Client: My target is ubiquitin-related modifier 1 homolog, from Mesangiospermae: MQLTLEFGGGLELLCDSVKSHNINVDPQDGEEQLTMKNLLSWVRTNVIKERPEMFMKGDSVRPGVLVLVNDTDWELSGQLETVLEEKDNVVFISTLHGG

The starting antibody Fv is: VH: QITLKESGPTLVKPTQTLTLTCTFSGFSLATEDPIISWIRQPPGKALEWLASIILKDIKLYNPSLKSRLTVTKDTSKNQVVLTMTNMDPVDTATYYCARTDHLGMAYWGQGTLVTVSS VL: DIQMTQSPSSLSTSVGDRVTITCRASQDIDFLLAWYQQKPGKAPKLLIYDATSLASGVASRFSGSGSGTDFTFTISSLQPEDVATYFCQQVYEGPPTFGQGTKLEIK

This is the structural model for those sequences.
């Protein structure tokens, strides 16, 4: 599944200052769908190169990070349970302020 | 060099609406989309965050003041505007705009004192 | 909301002395803490970010340490120009909150 990731609010510094990433990530074995929880785990391992604690706390984003899927706050699509689709655009923005 | 400047009234009567404008130079809101925040400081007291406007026009407000605050940006004028309704003498403070990033609030305006009295 | 408590509220000491100011968060904020200097009539100036990192152009006598809930700001050798109020700020979650400040004076 091809996705676009965007980082803002300084999060791009955690991945060599690259703001936009075209990635290919597949659902886990035996699953038909890719969820945001799966994507976050993949991004932490494959995209984040330093200080992962500035991006994630536990299995979710740090409280001060906003997550948009196709310009819509992920709260409206189920947060960690958000189902991702081909060519979705996922944005992570550090706000220095929680939602 | 990056500069921010607050402008607006310095005296407001109770119940009136305060409108403050932050004007930027040294960068463009149209091409850069930084985090812009409004912060206030009552005389002799701690700083209090009011609102931020960030990438993709997302607006964040202090929950204790959310019903009274509106923040907007005008990229054509290189400005961010704060509106605060139903002003009260306890809202007397110096109001700052600041550009924030992951490093914190690195660029501040000089501040403007707003006095609320009858 | 995360409460930030600074100690002491004021401090009077001599030029050349080591100054230590502490900041305690009401919950774990990892290292997402900033320190600011504010002189009378002026906007705050960012000194330290991420608890320990010096902001650009800040003198090396300033330093920060700590993580979690307990943080320390240090001036290794106080200079006359360091007379100011110092604030911590958590940037872990919203609303970002500031300590009440520590007023530093010279004896």
């Amino acid at each position: 599944m091809q996705l676009t990731l965007e980082f803002g609010g300084g999060l791009e510094l955690l991945c060599d200052s690259v703001k936009s990433h075209n990635i290919n990530v597949d659902p886990q074995d035996g699953e038909e769908q890719l969820t945001m929880k799966n994507l976050l785990s993949w991004v932490r391992t494959n995209v984040i190169k330093e200080r992962p604690e500035m991006f994630m706390k536990g299995d979710s984003v740090r409280p001060g990070v906003l997550v948009l899927v196709n310009d819509t706050d992920w709260e409206l699509s189920g947060q960690l349970e958000t189902v991702l689709e081909e060519k979705d655009n996922v944005v992570f923005i550090s706000t220095l302020h929680g939602g | 060099q990056i500069t921010l400047k607050e402008s607006g009234p310095t005296l407001v009567k109770p119940t009136q609406t305060l409108t403050l404008t932050c004007t930027f130079s040294g960068f463009s809101l149209a091409t850069e989309d930084p985090i812009i925040s409004w912060i206030r400081q009552p005389p002799g007291k701690a700083l209090e965050w009011l609102a931020s406007i960030i990438l993709k026009d997302i607006k964040l407000y202090n929950p204790s003041l959310k019903s009274r605050l509106t923040v907007t940006k005008d990229t054509s004028k290189n400005q961010v505007v704060l509106t605060m309704t139903n002003m009260d003498p306890v809202d007397t403070a110096t109001y700052y705009c600041a550009r924030t990033d992951h490093l914190g609030m690195a660029y501040w305006g000089q501040g403007t004192l707003v006095t609320v009295s009858s | 909301d995360i409460q930030m408590t600074q100690s002491p509220s004021s401090l009077s000491t001599s030029v050349g002395d080591r100054v230590t100011i502490t900041c305690r968060a009401s919950q774990d904020i990892d290292f997402l803490l900033a320190w600011y200097q504010q002189k009378p009539g002026k906007a705050p100036k960012l000194l330290i970010y991420d608890a320990t990192s010096l902001a650009s152009g800040v003198a090396s006598r300033f330093s920060g340490s700590g993580s979690g809930t307990d943080f320390t700001f240090t001036i290794s050798s106080l200079q006359p120009e360091d007379v100011a109020t110092y604030f911590c700020q958590q940037v872990y979650e919203g609303p970002p909150t500031f300590g009440q400040g520590t007023k530093l004076e010279i004896k």

Consultant: All structures and binding outcomes here are computed, not measured.

Client: Numbering each chain sequentially, what is the expected effect of heavy I58V + light F31L?

Consultant: Essentially none is expected, so the starting design remains the baseline. The shorter valine only grazes target L66 and L68, and light L31 loses the ring's packing against target E53 and M54. Those contacts appear dispensable here.

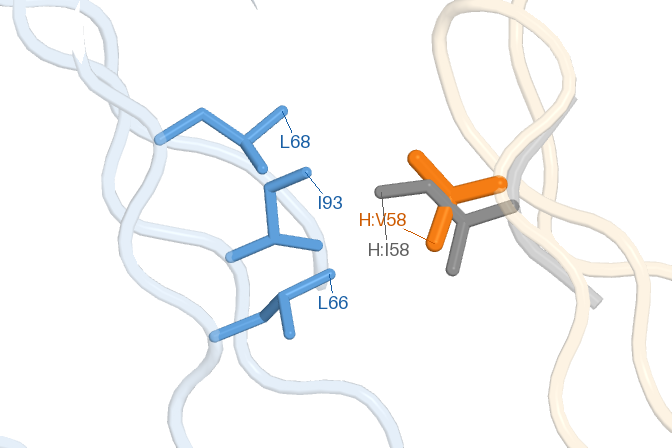
Heavy I58V beside target L66, L68 and I93, with the old side chain gray, the new one orange and target residues blue. The close-ups each come from a single predicted structure, whose polar contacts are dashed; some don't hold up in repeat predictions, and the text doesn't count them.

Client: With heavy I54A + light V91M, is binding tightened or loosened?

Consultant: Seemingly neither, by the predictions, and the baseline stays. Alanine gives up target I93 and T95, while methionine keeps target L96 and reaches H97. A loss and a gain may cancel, or both may be minor.

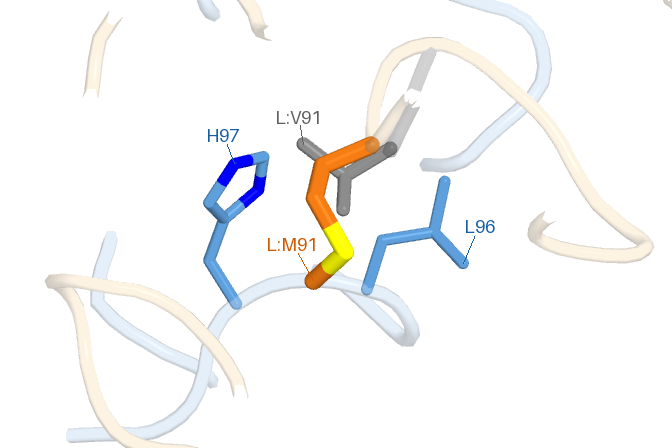
Light V91M with target L96 and H97.

Client: What consequence does heavy L103G + light G94L have?

Consultant: Predicted binding becomes stronger, and this candidate becomes the baseline. Heavy L103, in CDR-H3, had no lasting contact. Now G103 and its neighbor H102 both form backbone hydrogen bonds with target H97, and H102 also bonds to target G99. Removing the side chain may let the loop lie against the target's C-terminal tail. In CDR-L3, light L94 adds packing on target L96 where glycine offered none. Either mutation could contribute, and the gain comes despite a lost salt bridge between heavy K56 and target D71.

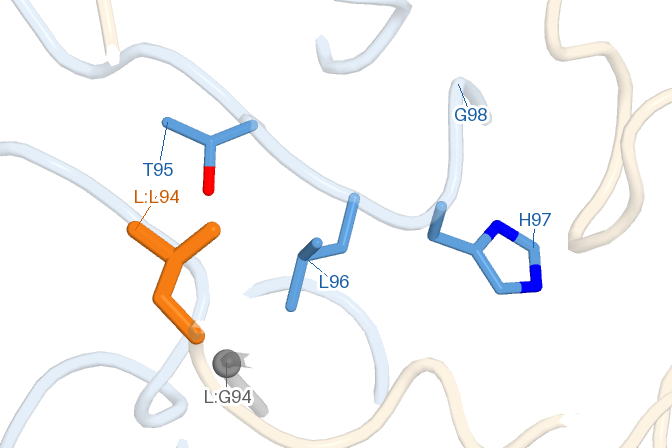
Light G94L with target T95, L96, H97 and G98.

Client: Should light V91W + P96W be avoided?

Consultant: Yes, predicted binding drops sharply. Both original residues touched target L96, the valine only faintly. Now light W91 brushes target G64 and light W96 meets target L66. The binder shifts, and heavy I35 and I54 lose target T95. Two large rings probably overfill the space around the tail.

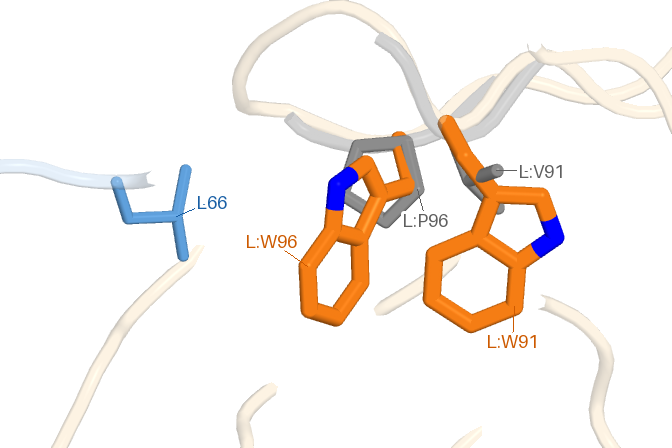
Light V91W + P96W near target L66, with the old binder laid onto the new pose.

Client: What should I expect from heavy L60N + light Y92F?

Consultant: No real change is expected, so neither is kept. Asparagine replaces packing on target T95 with a hydrogen bond, which suits threonine's partly polar side chain. Phenylalanine loses tyrosine's hydrogen bond to target K57 but rests against both K57 and P63.

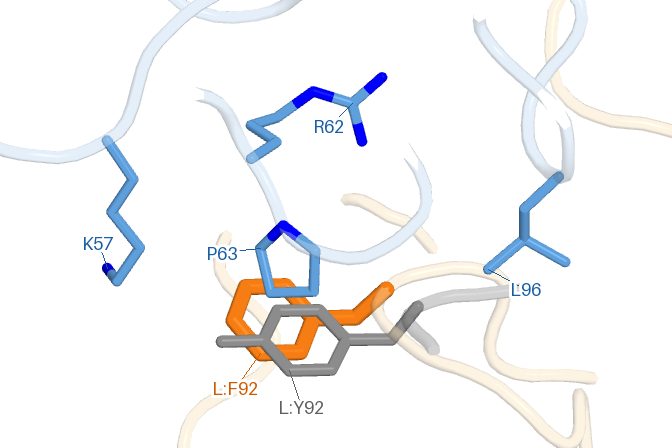
Light Y92F with target K57, R62, P63 and L96.

Client: Does heavy T100L + light L94G tighten or loosen binding?

Consultant: Neither, as modelled, and the baseline holds. Heavy L100 keeps target H97 and adds L96, while light G94 nearly lets go of that leucine. One leucine may substitute for the other, or light L94 may matter less than heavy G103.

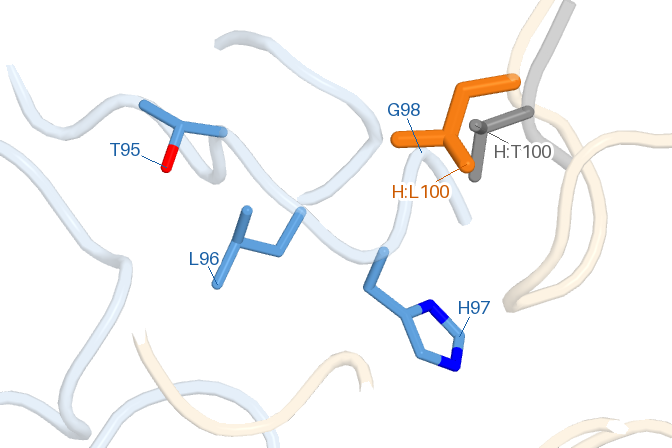
Heavy T100L with target T95, L96, H97 and G98.

Client: What does light V91I + P96L do?

Consultant: Computed binding becomes weaker. Isoleucine trades a faint contact with target L96 for packing on H97, and the new leucine meets target L96 as proline did. The contacts don't explain the decline, though proline's rigidity may help shape CDR-L3.

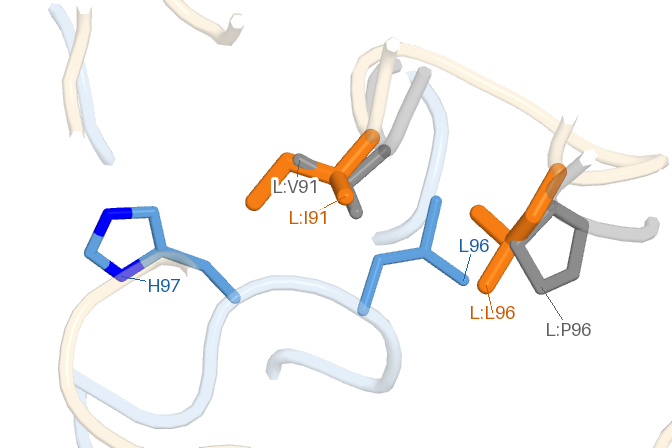
Light V91I + P96L with target L96 and H97.

Client: Should I avoid heavy D101T + G103L?

Consultant: Yes, binding is predicted to drop. Heavy position 101 only skims target H97 either way, but with leucine back at 103, both backbone hydrogen bonds to H97 disappear. That fits a need for glycine, although the lost aspartate could also matter.

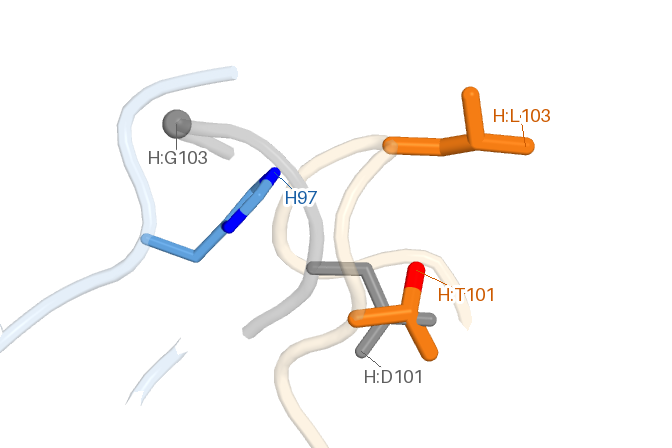
Heavy D101T + G103L near target H97, with the old binder laid onto the new pose.

Client: What is the expected effect of heavy I35F + light Y92F?

Consultant: Binding is expected to stay level, leaving the baseline in place. In CDR-H1, heavy F35 keeps target T95 and exchanges L96 for G9 and G98. Light F92 loses the bond to target K57, retains P63 and makes backbone hydrogen bonds with R62 and G64. The extra contacts bring no evident advantage.

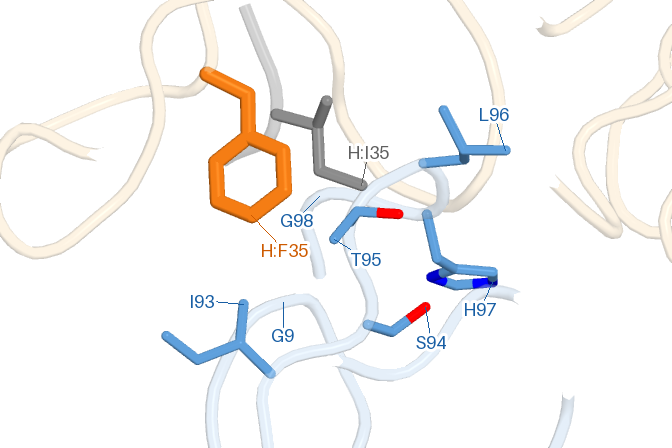
Heavy I35F with target G9 and I93 through G98.

Client: Is binding tighter or looser with heavy I35V + L60K?

Consultant: Looser, by the look of the prediction. Isoleucine sat against target T95 and L96, whereas valine hardly reaches S94 and T95. Lysine leaves the leucine's contact with target T95 for L66. Thinner packing around that threonine is a plausible cause.

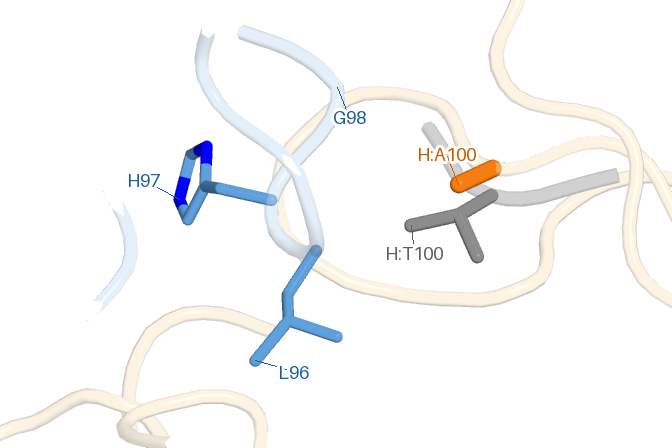
Heavy T100A with target L96, H97 and G98.

Client: Separately, what consequence does heavy T100A + light E93R have?

Consultant: None to speak of; predicted binding matches the baseline, which stays. Alanine reduces threonine's packing on target H97 to a graze, while arginine sits more firmly against target P63 than glutamate did. Heavy H102 loses its hydrogen bonds to target H97 and G99, suggesting that those are not essential.

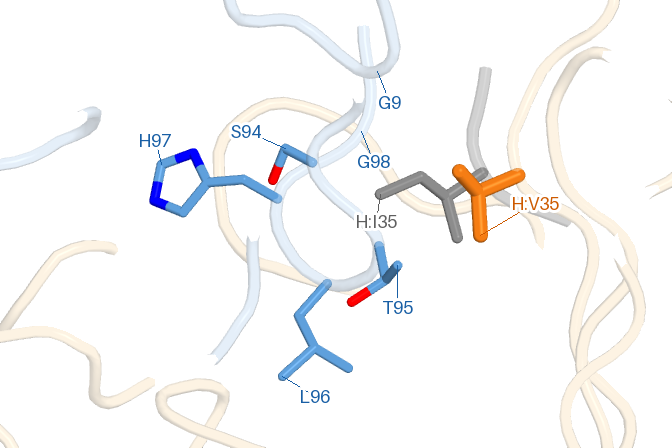
Heavy I35V with target G9 and S94 through G98.

Client: Should heavy I35R + light Y92R be avoided?

Consultant: Yes, modelled binding falls steeply. Heavy R35 keeps the packing on target T95 and L96 and hydrogen-bonds to the tail's backbone, but heavy H102 and G103 lose their bonds to target H97. Light R92 puts a positive charge beside target K57, where tyrosine made a hydrogen bond. Repulsion and a disturbed tail may both contribute.

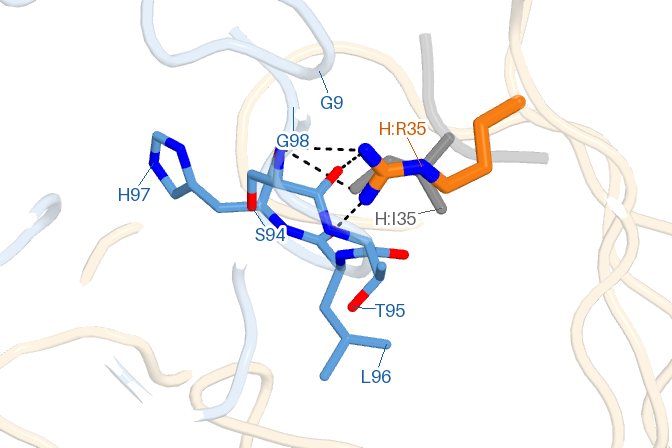
Heavy I35R with target G9 and S94 through G98.

Client: How is heavy G103K + light F31L expected to affect binding?

Consultant: It is expected to diminish it. The CDR-H3 backbone bonds to target H97 vanish, lysine finds no stable partner, and light L31 loses target M54. Since light F31L was tolerated in an earlier pair, losing glycine is the likelier cause.

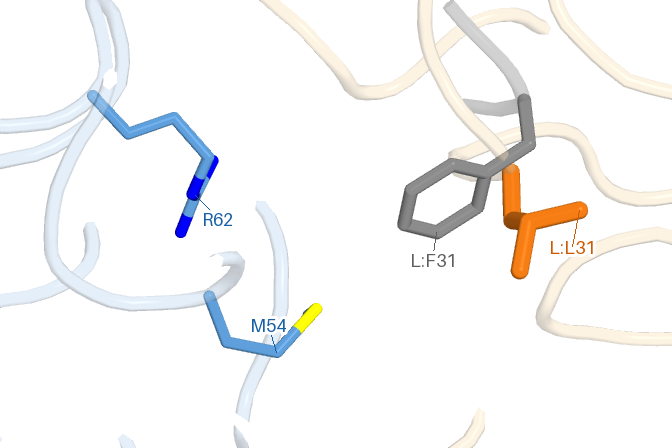
Light F31L with target M54 and R62.

Client: With heavy L55E + light V91L, is binding tightened or loosened?

Consultant: Tightened, according to the prediction, and this candidate becomes the baseline. In CDR-H2, heavy E55 preserves leucine's contact with target I93, adds packing on G8, hydrogen-bonds to the G9 backbone and forms a salt bridge with K19. Its carbon stem and charged tip seem to suit this mixed surface. Light L91 settles against target L96, which valine scarcely reached. Neither mutation can be credited alone.

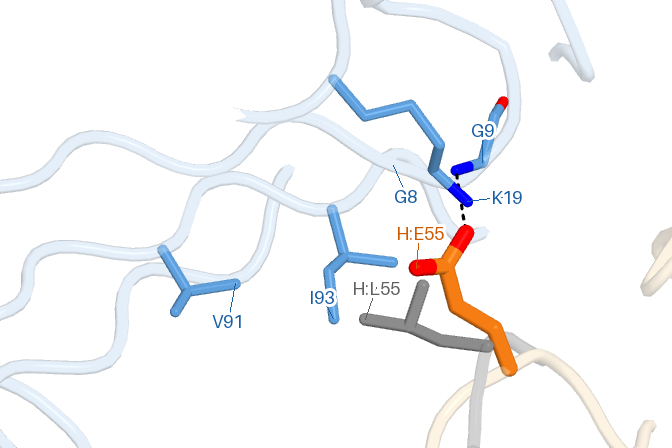
Heavy L55E with target G8, G9, K19, V91 and I93.

Client: What follows from heavy I58D + light L32Y?

Consultant: Predicted binding becomes weaker. Tyrosine keeps leucine's contacts with target R62 and H97, adding packing on M54 and hydrogen bonds to E53 and R62. Aspartate still touches target L66, but placing a charge against that hydrophobic side chain may cost more than tyrosine offers.

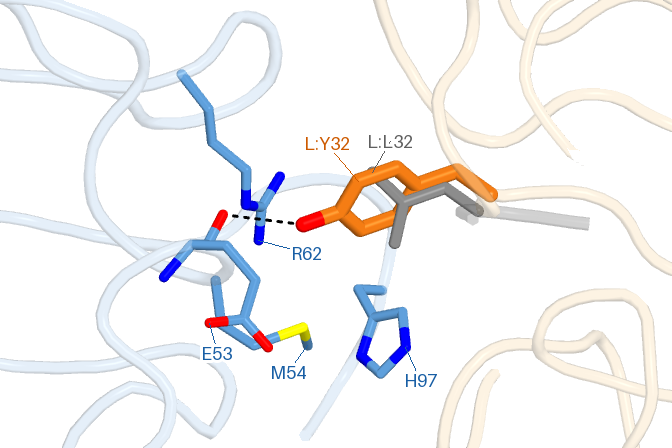
Light L32Y with target E53, M54, R62 and H97.

Client: Is heavy I58Y + light Y92I one to avoid?

Consultant: Yes, computed binding drops. Heavy Y58 keeps target L66, adds L68 and bonds to the D71 backbone, but light I92 only brushes target P63, where the ring had rested. Heavy E55 also loses target G8. Those losses may outweigh the gains.

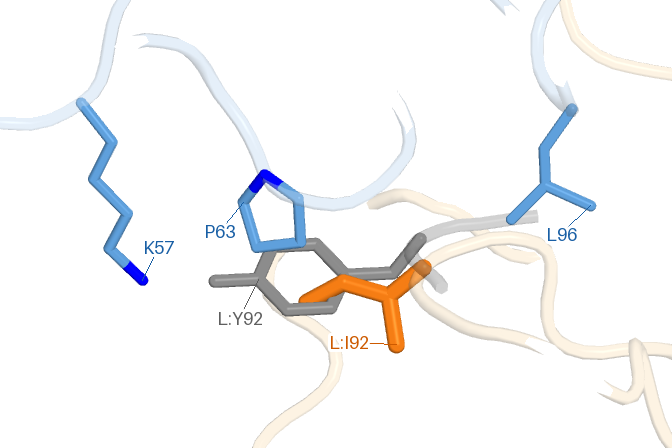
Light Y92I with target K57, P63 and L96.

Client: Which candidate ranks best overall?

Consultant: The one carrying heavy L55E + L103G and light V91L + G94L. It is predicted to bind far better than the start, with moderate confidence in the interface: VH: QITLKESGPTLVKPTQTLTLTCTFSGFSLATEDPIISWIRQPPGKALEWLASIIEKDIKLYNPSLKSRLTVTKDTSKNQVVLTMTNMDPVDTATYYCARTDHGGMAYWGQGTLVTVSS VL: DIQMTQSPSSLSTSVGDRVTITCRASQDIDFLLAWYQQKPGKAPKLLIYDATSLASGVASRFSGSGSGTDFTFTISSLQPEDVATYFCQQLYELPPTFGQGTKLEIK

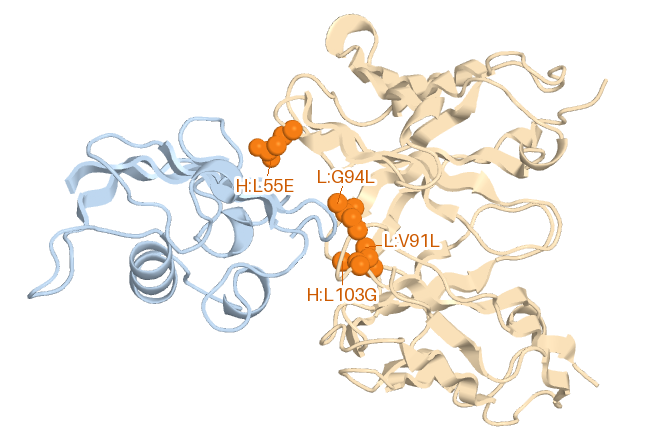
The final complex, with the target pale blue, the binder pale orange and side chains that differ from the start as orange spheres.

Client: What does this target want from a binder?

Consultant: The predictions favor a close fit around its tail, though paired mutations make each preference an inference. Glycine at heavy 103 allows backbone bonding to target H97. Heavy I35 supplies hydrophobic packing on target T95 and L96, while light L91, L94 and P96 surround that leucine. Away from the tail, they favor glutamate at heavy 55 facing target K19, a modest hydrophobic residue at heavy 58 against target L66, and an aromatic ring at light 92 against target P63.

They disfavor long side chains at heavy 103, valine or arginine at heavy 35, aspartate at heavy 58, positive charge beside target K57, and replacing light P96, especially with tryptophans at both light 91 and 96.